# Designing a minibinder against RadC

The binder covered a face of the DNA repair protein RadC, from Cytophagales, formed by two helices, a neighbouring strand edge and nearby loops. The target sequence may represent just one domain of the protein.

Target: MELSEIQVKYVPPAKANRTKISCSKDAYQYLHKAWSELIDFQEEFYILILNRANEVLGYRKVGEGGISGVVADSKVIFGIALKCAASSIILAHNHPSGNLLPSEADLRVTKNFINIGKILELPILDHIIISSEGYYSFKDEGKFL

Starting binder: MEEERRRQWERIRRRVERESRKGGDPELFRQAFAILDAAPPNSGHRVWIDEDGRIRAERVERR

Co-folded model of the target and the binder:
């Protein structure tokens, strides 16, 4: 079966129904609802893409991995944002153990993504670590340069 | 959406080229260029966001 050209079919929710991200809790609530059933079983990496009004345009899982962590590819993350004409990005990943503290690798990867985002005019607004019961915000905890 | 994506990509690429000539971290600019080159505006994919908010992509057949 041949694939055909598909026109953009996304119709944004009416303005009153759009999800606006005003704080880390808003981001967490959106992500928890969107997250897969595997939140307690494996590390996964998600992004939210946002418009200039900080309303969620969409989300996508961009990585999954083993027990020692997941590393999302910057080409995948920023490539998706460019293809969707996003204005900004929120990063997220889960810790199946329920331990919400970032690893040293999490800190280094986040710093690299923030710096790339500045160059590409696709700022990273936050990085959320979630579990089934709570979240950690890099921005709220002062880990965001 | 496709024209907006192309304009954004071209604007960002010109800016990255200008900023790279001012100095700075060469590895950071290498990553930025690699990202731009991996996501060109005419990749042959159509990207949309479905009714659940999930970002979708599929290949577009040419006519």
């Amino acid at each position: 079966m041949e694939l055909s050209e598909i026109q953009v079919k996304y119709v944004p929710p009416a303005k009153a129904n759009r999800t606006k991200i005003s704080c880390s809790k808003d981001a967490y609530q959106y992500l928890h609802k969107a997250w897969s059933e595997l939140i307690d079983f494996q590390e996964e990496f998600y992004i939210l893409i946002l418009n200039r009004a900080n309303e969620v345009l969409g989300y996508r899982k961009v990585g999954e991995g083993g027990i020692s962590g997941v590393v999302a590819d910057s080409k995948v993350i920023f490539g998706i944002a460019l293809k969707c004409a996003a204005s900004s990005i929120i990063l997220a990943h889960n810790h199946p153990s329920g331990n919400l503290l970032p690893s040293e690798a999490d800190l280094r990867v986040t710093k690299n993504f923030i710096n790339i985002g500045k160059i590409l005019e696709l700022p990273i607004l936050d990085h959320i670590i979630i579990s089934s019961e709570g979240y950690y915000s890099f921005k709220d905890e002062g880990k965001f340069l | 959406m496709e024209e907006e994506r192309r304009r954004q990509w071209e604007r960002i690429r010109r800016r990255v080229e200008r900023e790279s000539r001012k100095g700075g971290d060469p590895e950071l600019f290498r990553q930025a260029f690699a990202i731009l080159d991996a996501a060109p505006p005419n990749s042959g994919h159509r990207v949309w966001i479905d009714e659940d908010g999930r970002i979708r992509a599929e290949r577009v057949e040419r006519r």

The 63-residue binder had two helices followed by two strands. Its helices lay against the target's helical surface around Lys83 and Ile119, while its second strand ran beside the target's Tyr59.

All structures and outcomes here are model predictions, plausible but untested by experiment. Each candidate was made from, and compared with, the best design so far, called the incumbent. Substitutions always refer to the binder, as do residues not identified as the target's.

## 1. A39K and R59Q

With A39K and R59Q, the candidate underperformed the starting design in silico. Ala39, in a loop, had rested against target Gly79, whereas lysine found no stable partner. Position 59, on the second strand, had no lasting contact either way. The lost close fit may have mattered, although neither substitution was tested alone.

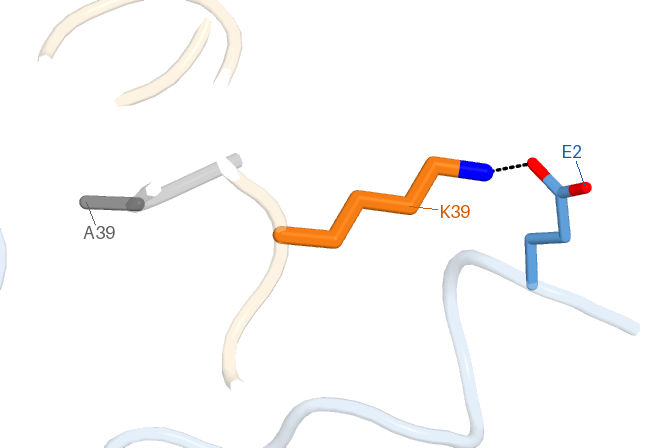
A39K near target Glu2, with the old side chain gray, the new one orange and the target blue, and the old binder overlaid on the new pose. Here and below, any dashes link polar atoms that lie close in one sampled model; the text counts only contacts that most of the models share.

## 2. A57M

A57M gave a better predicted binder. On the second strand, alanine had only grazed target Arg60, but methionine reached target Ile80. Its long, flexible, nonpolar side chain probably covered a hydrophobic surface beyond alanine's reach. This candidate became the incumbent.

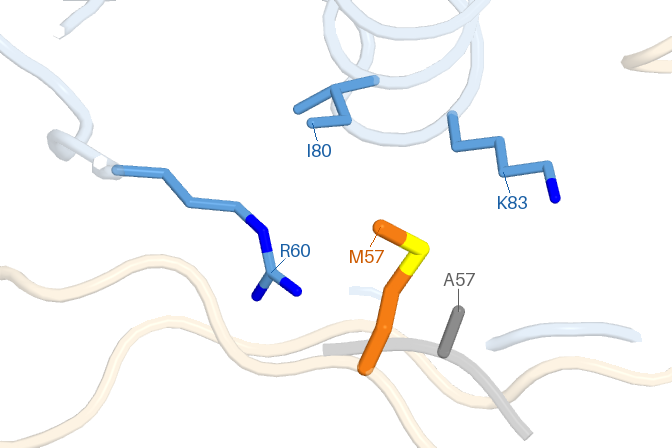
A57M with target Arg60, Ile80 and Lys83.

## 3. I55D and M57L

Together, I55D and M57L were expected to reduce affinity. Ile55, on the second strand, had nestled among target Ile49, Gly58, Tyr59, Arg60 and Ile80, with backbone hydrogen bonds to Tyr59 and Arg60. Aspartate met only Arg60, forming a salt bridge, while Leu57 lost target Ile80. Neighbouring contacts also disappeared. An ion pair apparently could not replace the nonpolar contacts and strand pairing.

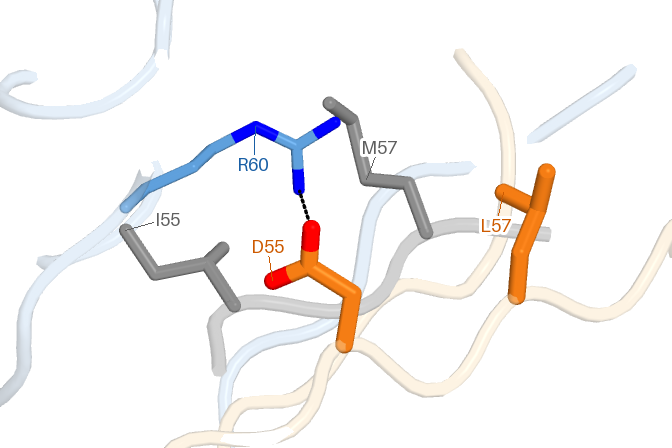
I55D and M57L beside target Arg60, with the old binder overlaid on the new pose.

## 4. R11E

The R11E candidate underperformed in silico. Arg11, in the first helix, had formed a salt bridge with target Glu121, and glutamate made no lasting contact. Ile35 gained contact with target Ile116, but the charge reversal probably outweighed this, since it replaced an attraction with a potential repulsion.

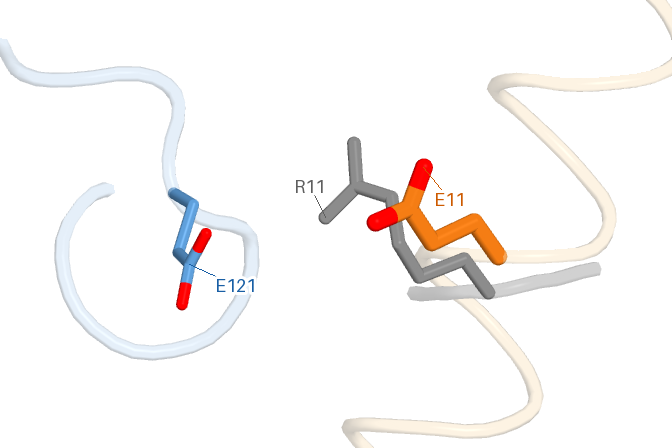
R11E and target Glu121.

## 5. Q8W and R15D

Combining Q8W and R15D in the first helix produced a far poorer predicted binder. Tryptophan settled against target Leu82 and Leu122, where glutamine had made only glancing contact. However, Arg15 had supplied a salt bridge to target Glu121 and a hydrogen bond to the backbone of target Ile119. Aspartate lost both and put a negative charge beside Glu121, a likely but unisolated cause of the decline.

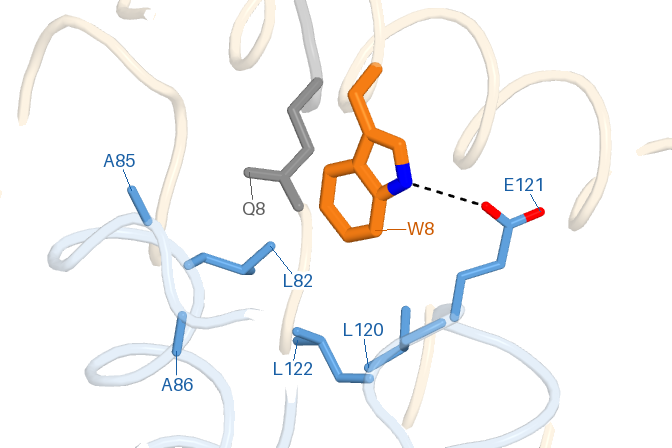
Q8W with target Leu82, Ala85, Ala86 and Leu122.

## 6. G53D

G53D left predicted affinity about the same. This second-strand position kept its backbone hydrogen bond to target Tyr59. Aspartate also leaned against that tyrosine, formed a salt bridge with target Lys15 and hydrogen-bonded to target Tyr30. Exposed polar contacts compete with water, which may explain why they brought no clear gain. The incumbent stayed.

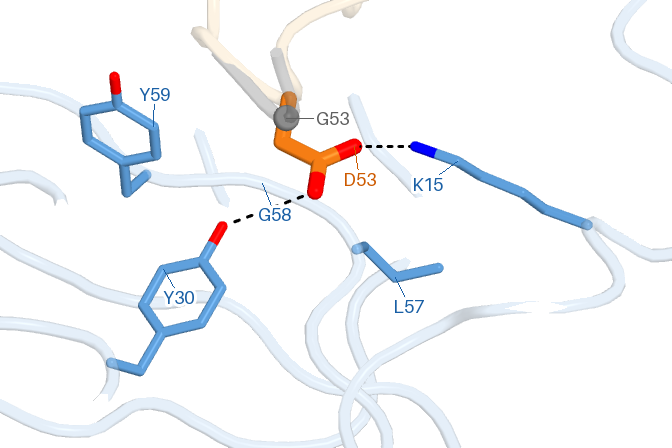
G53D with target Lys15, Tyr30 and Tyr59.

## 7. R5W, I12L, Q31H and M57I

The candidate carrying R5W, I12L, Q31H and M57I underperformed in silico. In the first helix, Trp5 lay against target Leu82 and Lys83 but lacked arginine's hydrogen bond to the Lys83 backbone. Leu12 kept target Leu120 and added Glu121. In the second helix, His31 retained target Ile116 but lost the hydrogen bond to target Asn112. Ile57 touched target Arg60 and Ile80, and Ala39 left target Gly79. The missing hydrogen bonds may have outweighed the added contacts.

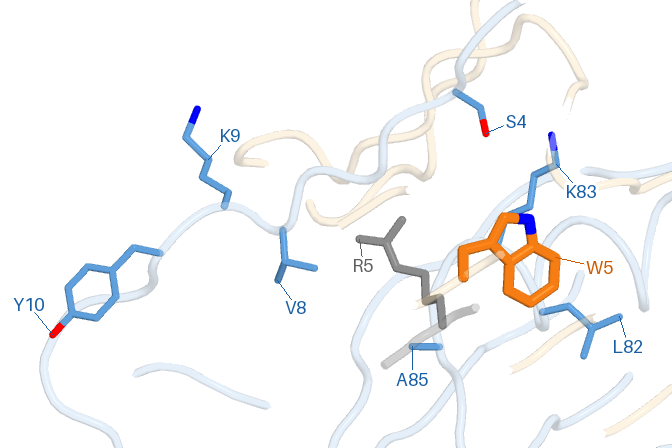
R5W with target Tyr10, Leu82, Lys83 and Ala85.

## 8. M1G and S43D

M1G with S43D was expected to enhance affinity. At the binder's N terminus, glycine gave up only a faint contact with target Tyr10. In the loop before the first strand, Asp43 replaced serine's hydrogen bond to target Lys83 with a salt bridge, and Met57 also came against that lysine. Charge pairing was the more plausible benefit, though it was not isolated. Both substitutions entered the incumbent.

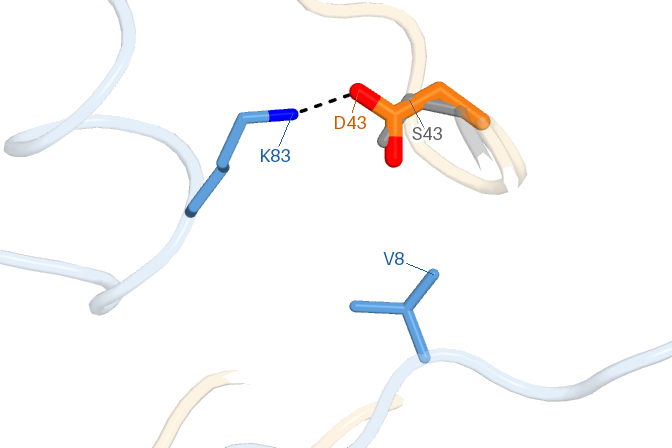
S43D with target Val8 and Lys83.

## 9. R15K and H45I

With R15K and H45I, the candidate matched the incumbent in silico, more or less, and was not retained. Lys15 preserved the salt bridge to target Glu121 but lost the hydrogen bond to the backbone of target Ile119. On the first strand, Ile45 met target Lys83 more fully than histidine had, while Gln8, Ile55 and Met57 each lost contact elsewhere. Keeping the positive charge may have been what counted at position 15.

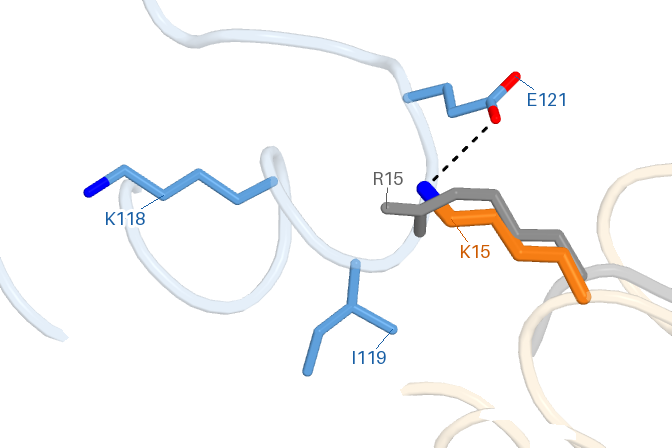
R15K with target Lys118, Ile119 and Glu121.

## 10. R5F, I12L, L28I and G53D

The combination of R5F, I12L, L28I and G53D outperformed the incumbent in silico. Phe5 traded arginine's hydrogen bonds to the target backbone for a seat against target Tyr10, Leu82 and Lys83, a setting suited to an aromatic ring. Leu12 added target Glu121 to its Leu120 contact. In the second helix, Ile28 kept target Asn115 and exchanged Ile119 for Ile116. Asp53 again engaged target Lys15, Tyr30 and Tyr59.

The binder also shifted, bringing Arg7, Ile35 and Ala38 against target Val8, Ile116 and Lys75, respectively, while Gln8, Ala39 and Ile55 shed contacts. G53D alone had been neutral and I12L had appeared in a poorer candidate, so credit belonged to the set. All four were carried forward.

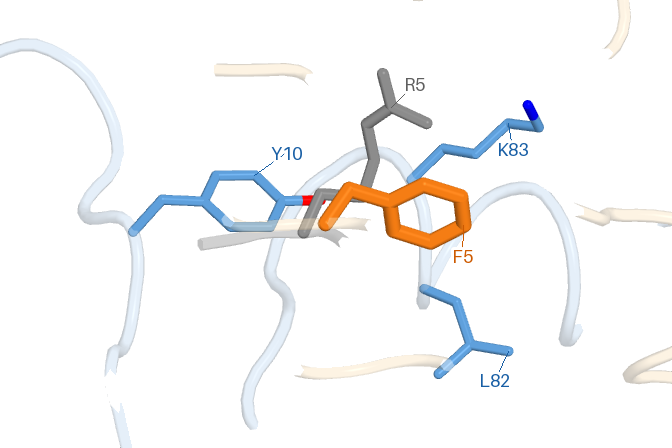
R5F with target Tyr10, Leu82 and Lys83, with the old binder overlaid on the new pose.

## 11. E4L and R11L

E4L and R11L made a poorer predicted binder. Neither first-helix leucine held a contact. Glu4 had been marginal, but Arg11 had touched target Gln7 and paired with target Glu121. The binder moved, separating Arg7 from target Val8 and Leu12 from Glu121. As with R11E, losing the salt bridge was a likely cost.

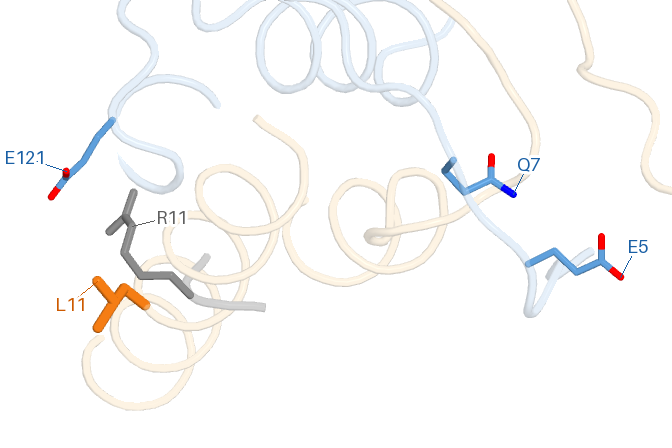
R11L with target Glu5, Gln7 and Glu121.

## 12. G1V, L12H, A34S and D53N

Introducing G1V, L12H, A34S and D53N was expected to reduce affinity greatly. Val1 merely brushed target Lys9, and Ser34, in the second helix, gained a hydrogen bond to target Lys75. His12 abandoned leucine's snug contact with target Leu120 and Glu121, instead touching target Leu82 and hydrogen-bonding to the Leu120 backbone. Asn53 kept target Tyr59 but lost Lys15 and Tyr30. Since G53D alone had changed little, the polar histidine in a nonpolar site was a reasonable suspect, though unproven.

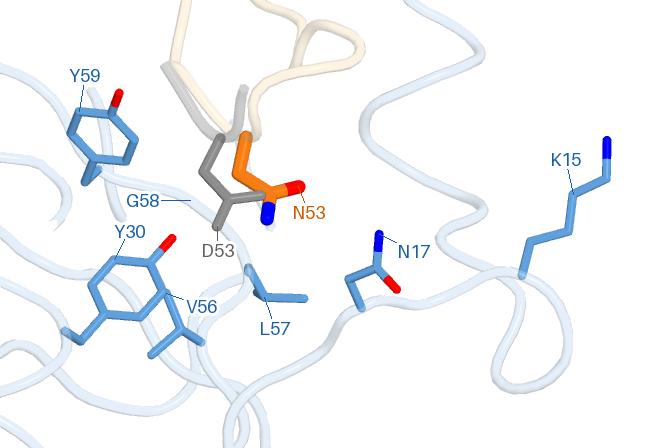
D53N with target Lys15, Tyr30 and Tyr59.

## 13. D43W

On its own, D43W underperformed in silico. Tryptophan lay against target Lys83 but could not form aspartate's salt bridge, and Arg7 lost target Val8. This suggested that the loop benefited more from complementary charge than from bulk.

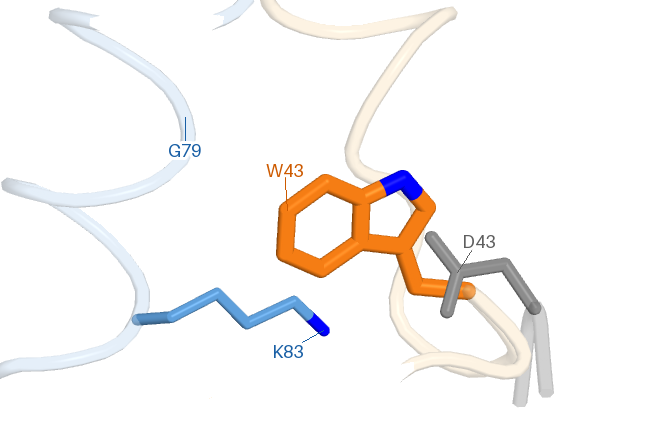
D43W with target Gly79 and Lys83.

## 14. I55N

I55N yielded a poorer predicted binder. Asparagine held none of isoleucine's contacts, including the backbone hydrogen bonds to target Tyr59 and Arg60. The binder repositioned, and although Pro40 gained a backbone hydrogen bond to target Lys83, Arg7, Val47 and Ile49 lost contacts. Together with the I55D result, this suggested that a nonpolar side chain held the strand in place for pairing.

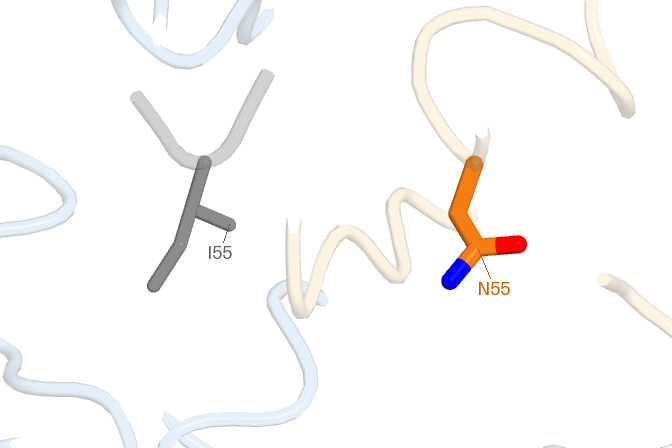
I55N with the old binder overlaid on the new pose and no target residue close enough to be drawn.

## 15. R14N and D43Q

Predicted affinity fell with R14N and D43Q. In the first helix, Asn14 lost only arginine's slight contact with target Glu5. Gln43 skimmed target Val8 and Lys83 without a salt bridge. Phe5 and Val47 gained contacts while Arg7 lost its own, but the result again fitted a preference for negative charge at position 43.

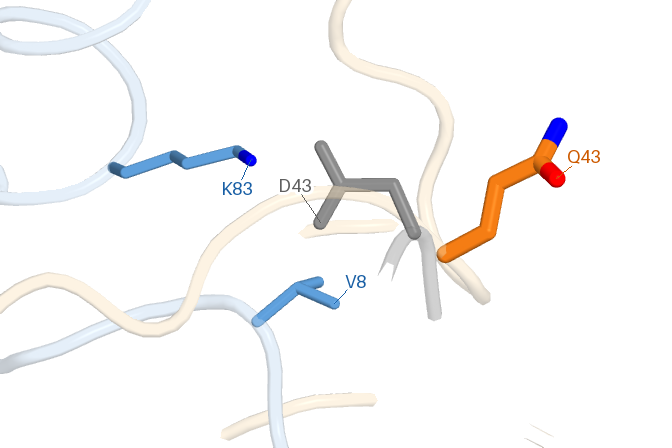
D43Q with target Val8 and Lys83.

## 16. E4F, R7F, L12F and H45Q

The candidate with E4F, R7F, L12F and H45Q underperformed in silico. Phe4 reached target Tyr10, but Phe7 lost arginine's contact with target Val8, and Phe12 left target Leu120 and Glu121 for Leu82. Gln45, like histidine, scarcely met target Lys83. As with histidine at position 12, a ring may have fitted less well than an aliphatic side chain.

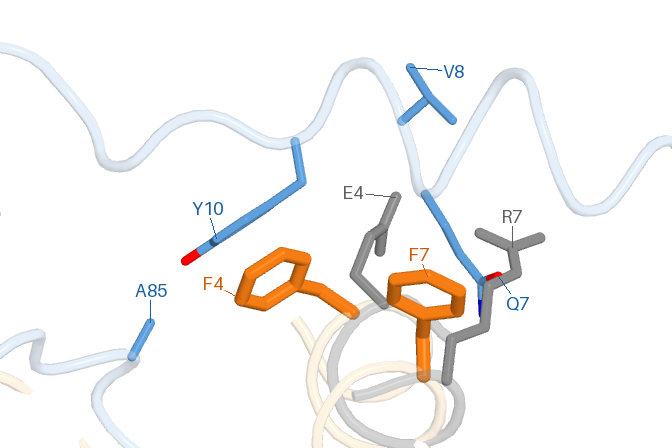
E4F and R7F with target Gln7, Val8 and Tyr10.

## 17. R11N and Q31Y

R11N plus Q31Y was expected to reduce affinity. Asn11 lost target Gln7 and Glu121, while Tyr31 stayed against target Ile116 without the hydrogen bond to target Asn112. Trp48 and Ile49 gained target Tyr10, but Arg7, Arg15 and Met57 each lost an interaction. Either substitution could have been responsible, as both removed a polar link.

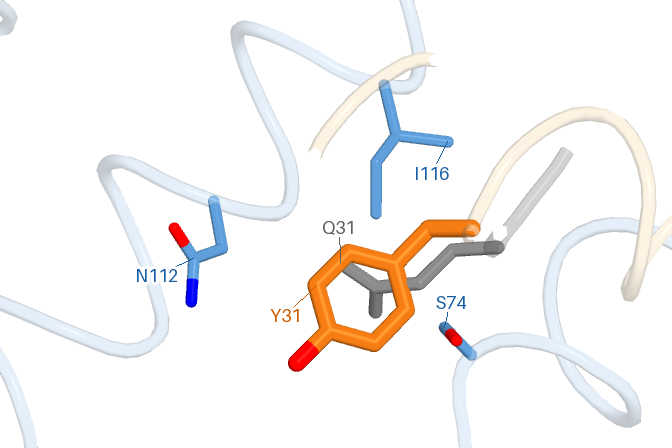
Q31Y with target Ser74, Asn112 and Ile116.

## 18. F5L, R7E, F29V and Q31K

A poorer predicted binder resulted from F5L, R7E, F29V and Q31K. Leu5 lost target Tyr10 and hardly reached Leu82 and Lys83, while Glu7 lost target Val8. In the second helix, Val29 fell short of target Ile119, although Ile28 picked up that contact. Lys31 kept target Ile116 but not the hydrogen bond to Asn112. The smaller nonpolar side chains probably filled the interface less well, but the individual costs were unresolved.

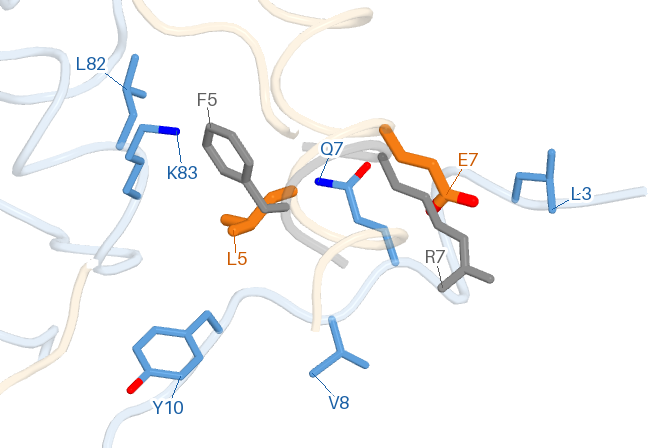
F5L and R7E with target Val8, Tyr10, Leu82 and Lys83.

## 19. F5Y, R11A, A39L and R56M

With F5Y, R11A, A39L and R56M, the candidate underperformed by a large margin in silico. Tyr5 moved from phenylalanine's site to target Val8 and Lys9, perhaps because its hydroxyl was poorly accommodated. Ala11 lost target Gln7 and Glu121. Leu39 gained firmer contact with target Gly79, Leu82 and Lys83, while second-strand position 56 remained marginal. Other contacts were reshuffled. The changes at positions 5 and 11 were plausible causes, though neither was isolated.

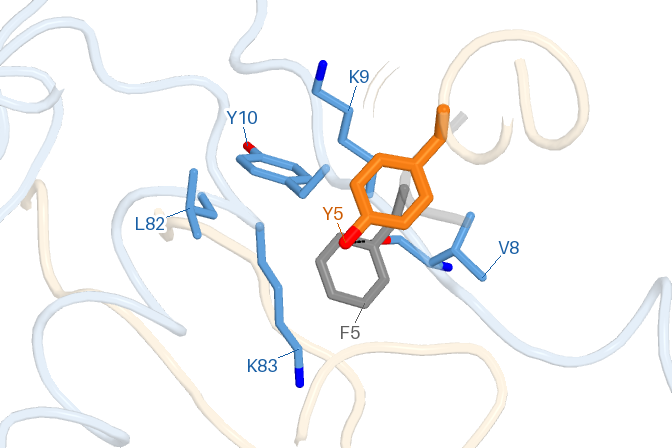
F5Y with target Val8, Lys9, Tyr10, Leu82 and Lys83.

## The overall best design

Candidate 10 was the best overall, carrying M1G, R5F, I12L, L28I, S43D, G53D and A57M. It was a far better predicted binder than the starting design, and its interface was modelled with confidence.

Final binder: GEEEFRRQWERLRRRVERESRKGGDPEIFRQAFAILDAAPPNDGHRVWIDEDDRIRMERVERR

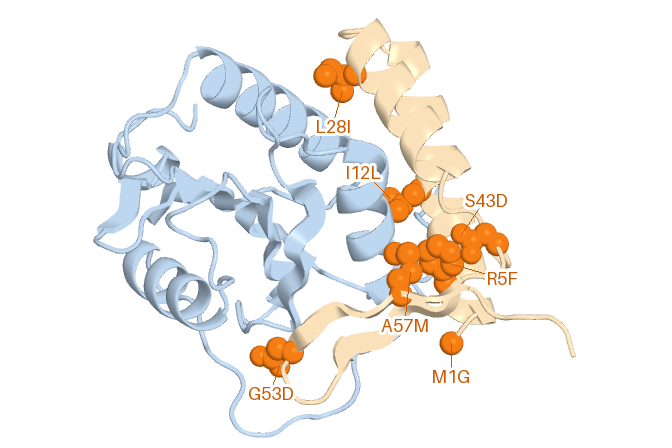
The whole final complex, with the target pale blue, the binder pale orange and side chains that differ from the start shown as orange spheres.

## What the predictions favored on this target

The predictions favored a nonpolar core bordered by matched charges. Ile55 appeared to anchor the strand pairing with target Tyr59, and methionine at 57 improved on alanine, probably by reaching target Ile80. Phe5 against target Tyr10, Leu82 and Lys83, and an aliphatic residue at 12 against target Leu120, were supported only by combined substitutions. Ile28, Phe29 and Ile35 covered the target helix bearing Ile116 and Ile119, though none was tested alone.

Around this core, the predictions favored Arg11 and a positive residue at 15 facing target Glu121, and Asp43 facing target Lys83. Gln31 may also have mattered, since every replacement lost the hydrogen bond to target Asn112, always alongside other substitutions. Asp53 added contacts but no clear benefit by itself.

The changes to avoid, by these predictions, were polar residues at 55, acidic residues near target Glu121, loss of charge at 11 or 43 and, less certainly, rings at 12. New contacts did not reliably compensate for disturbing the existing fit.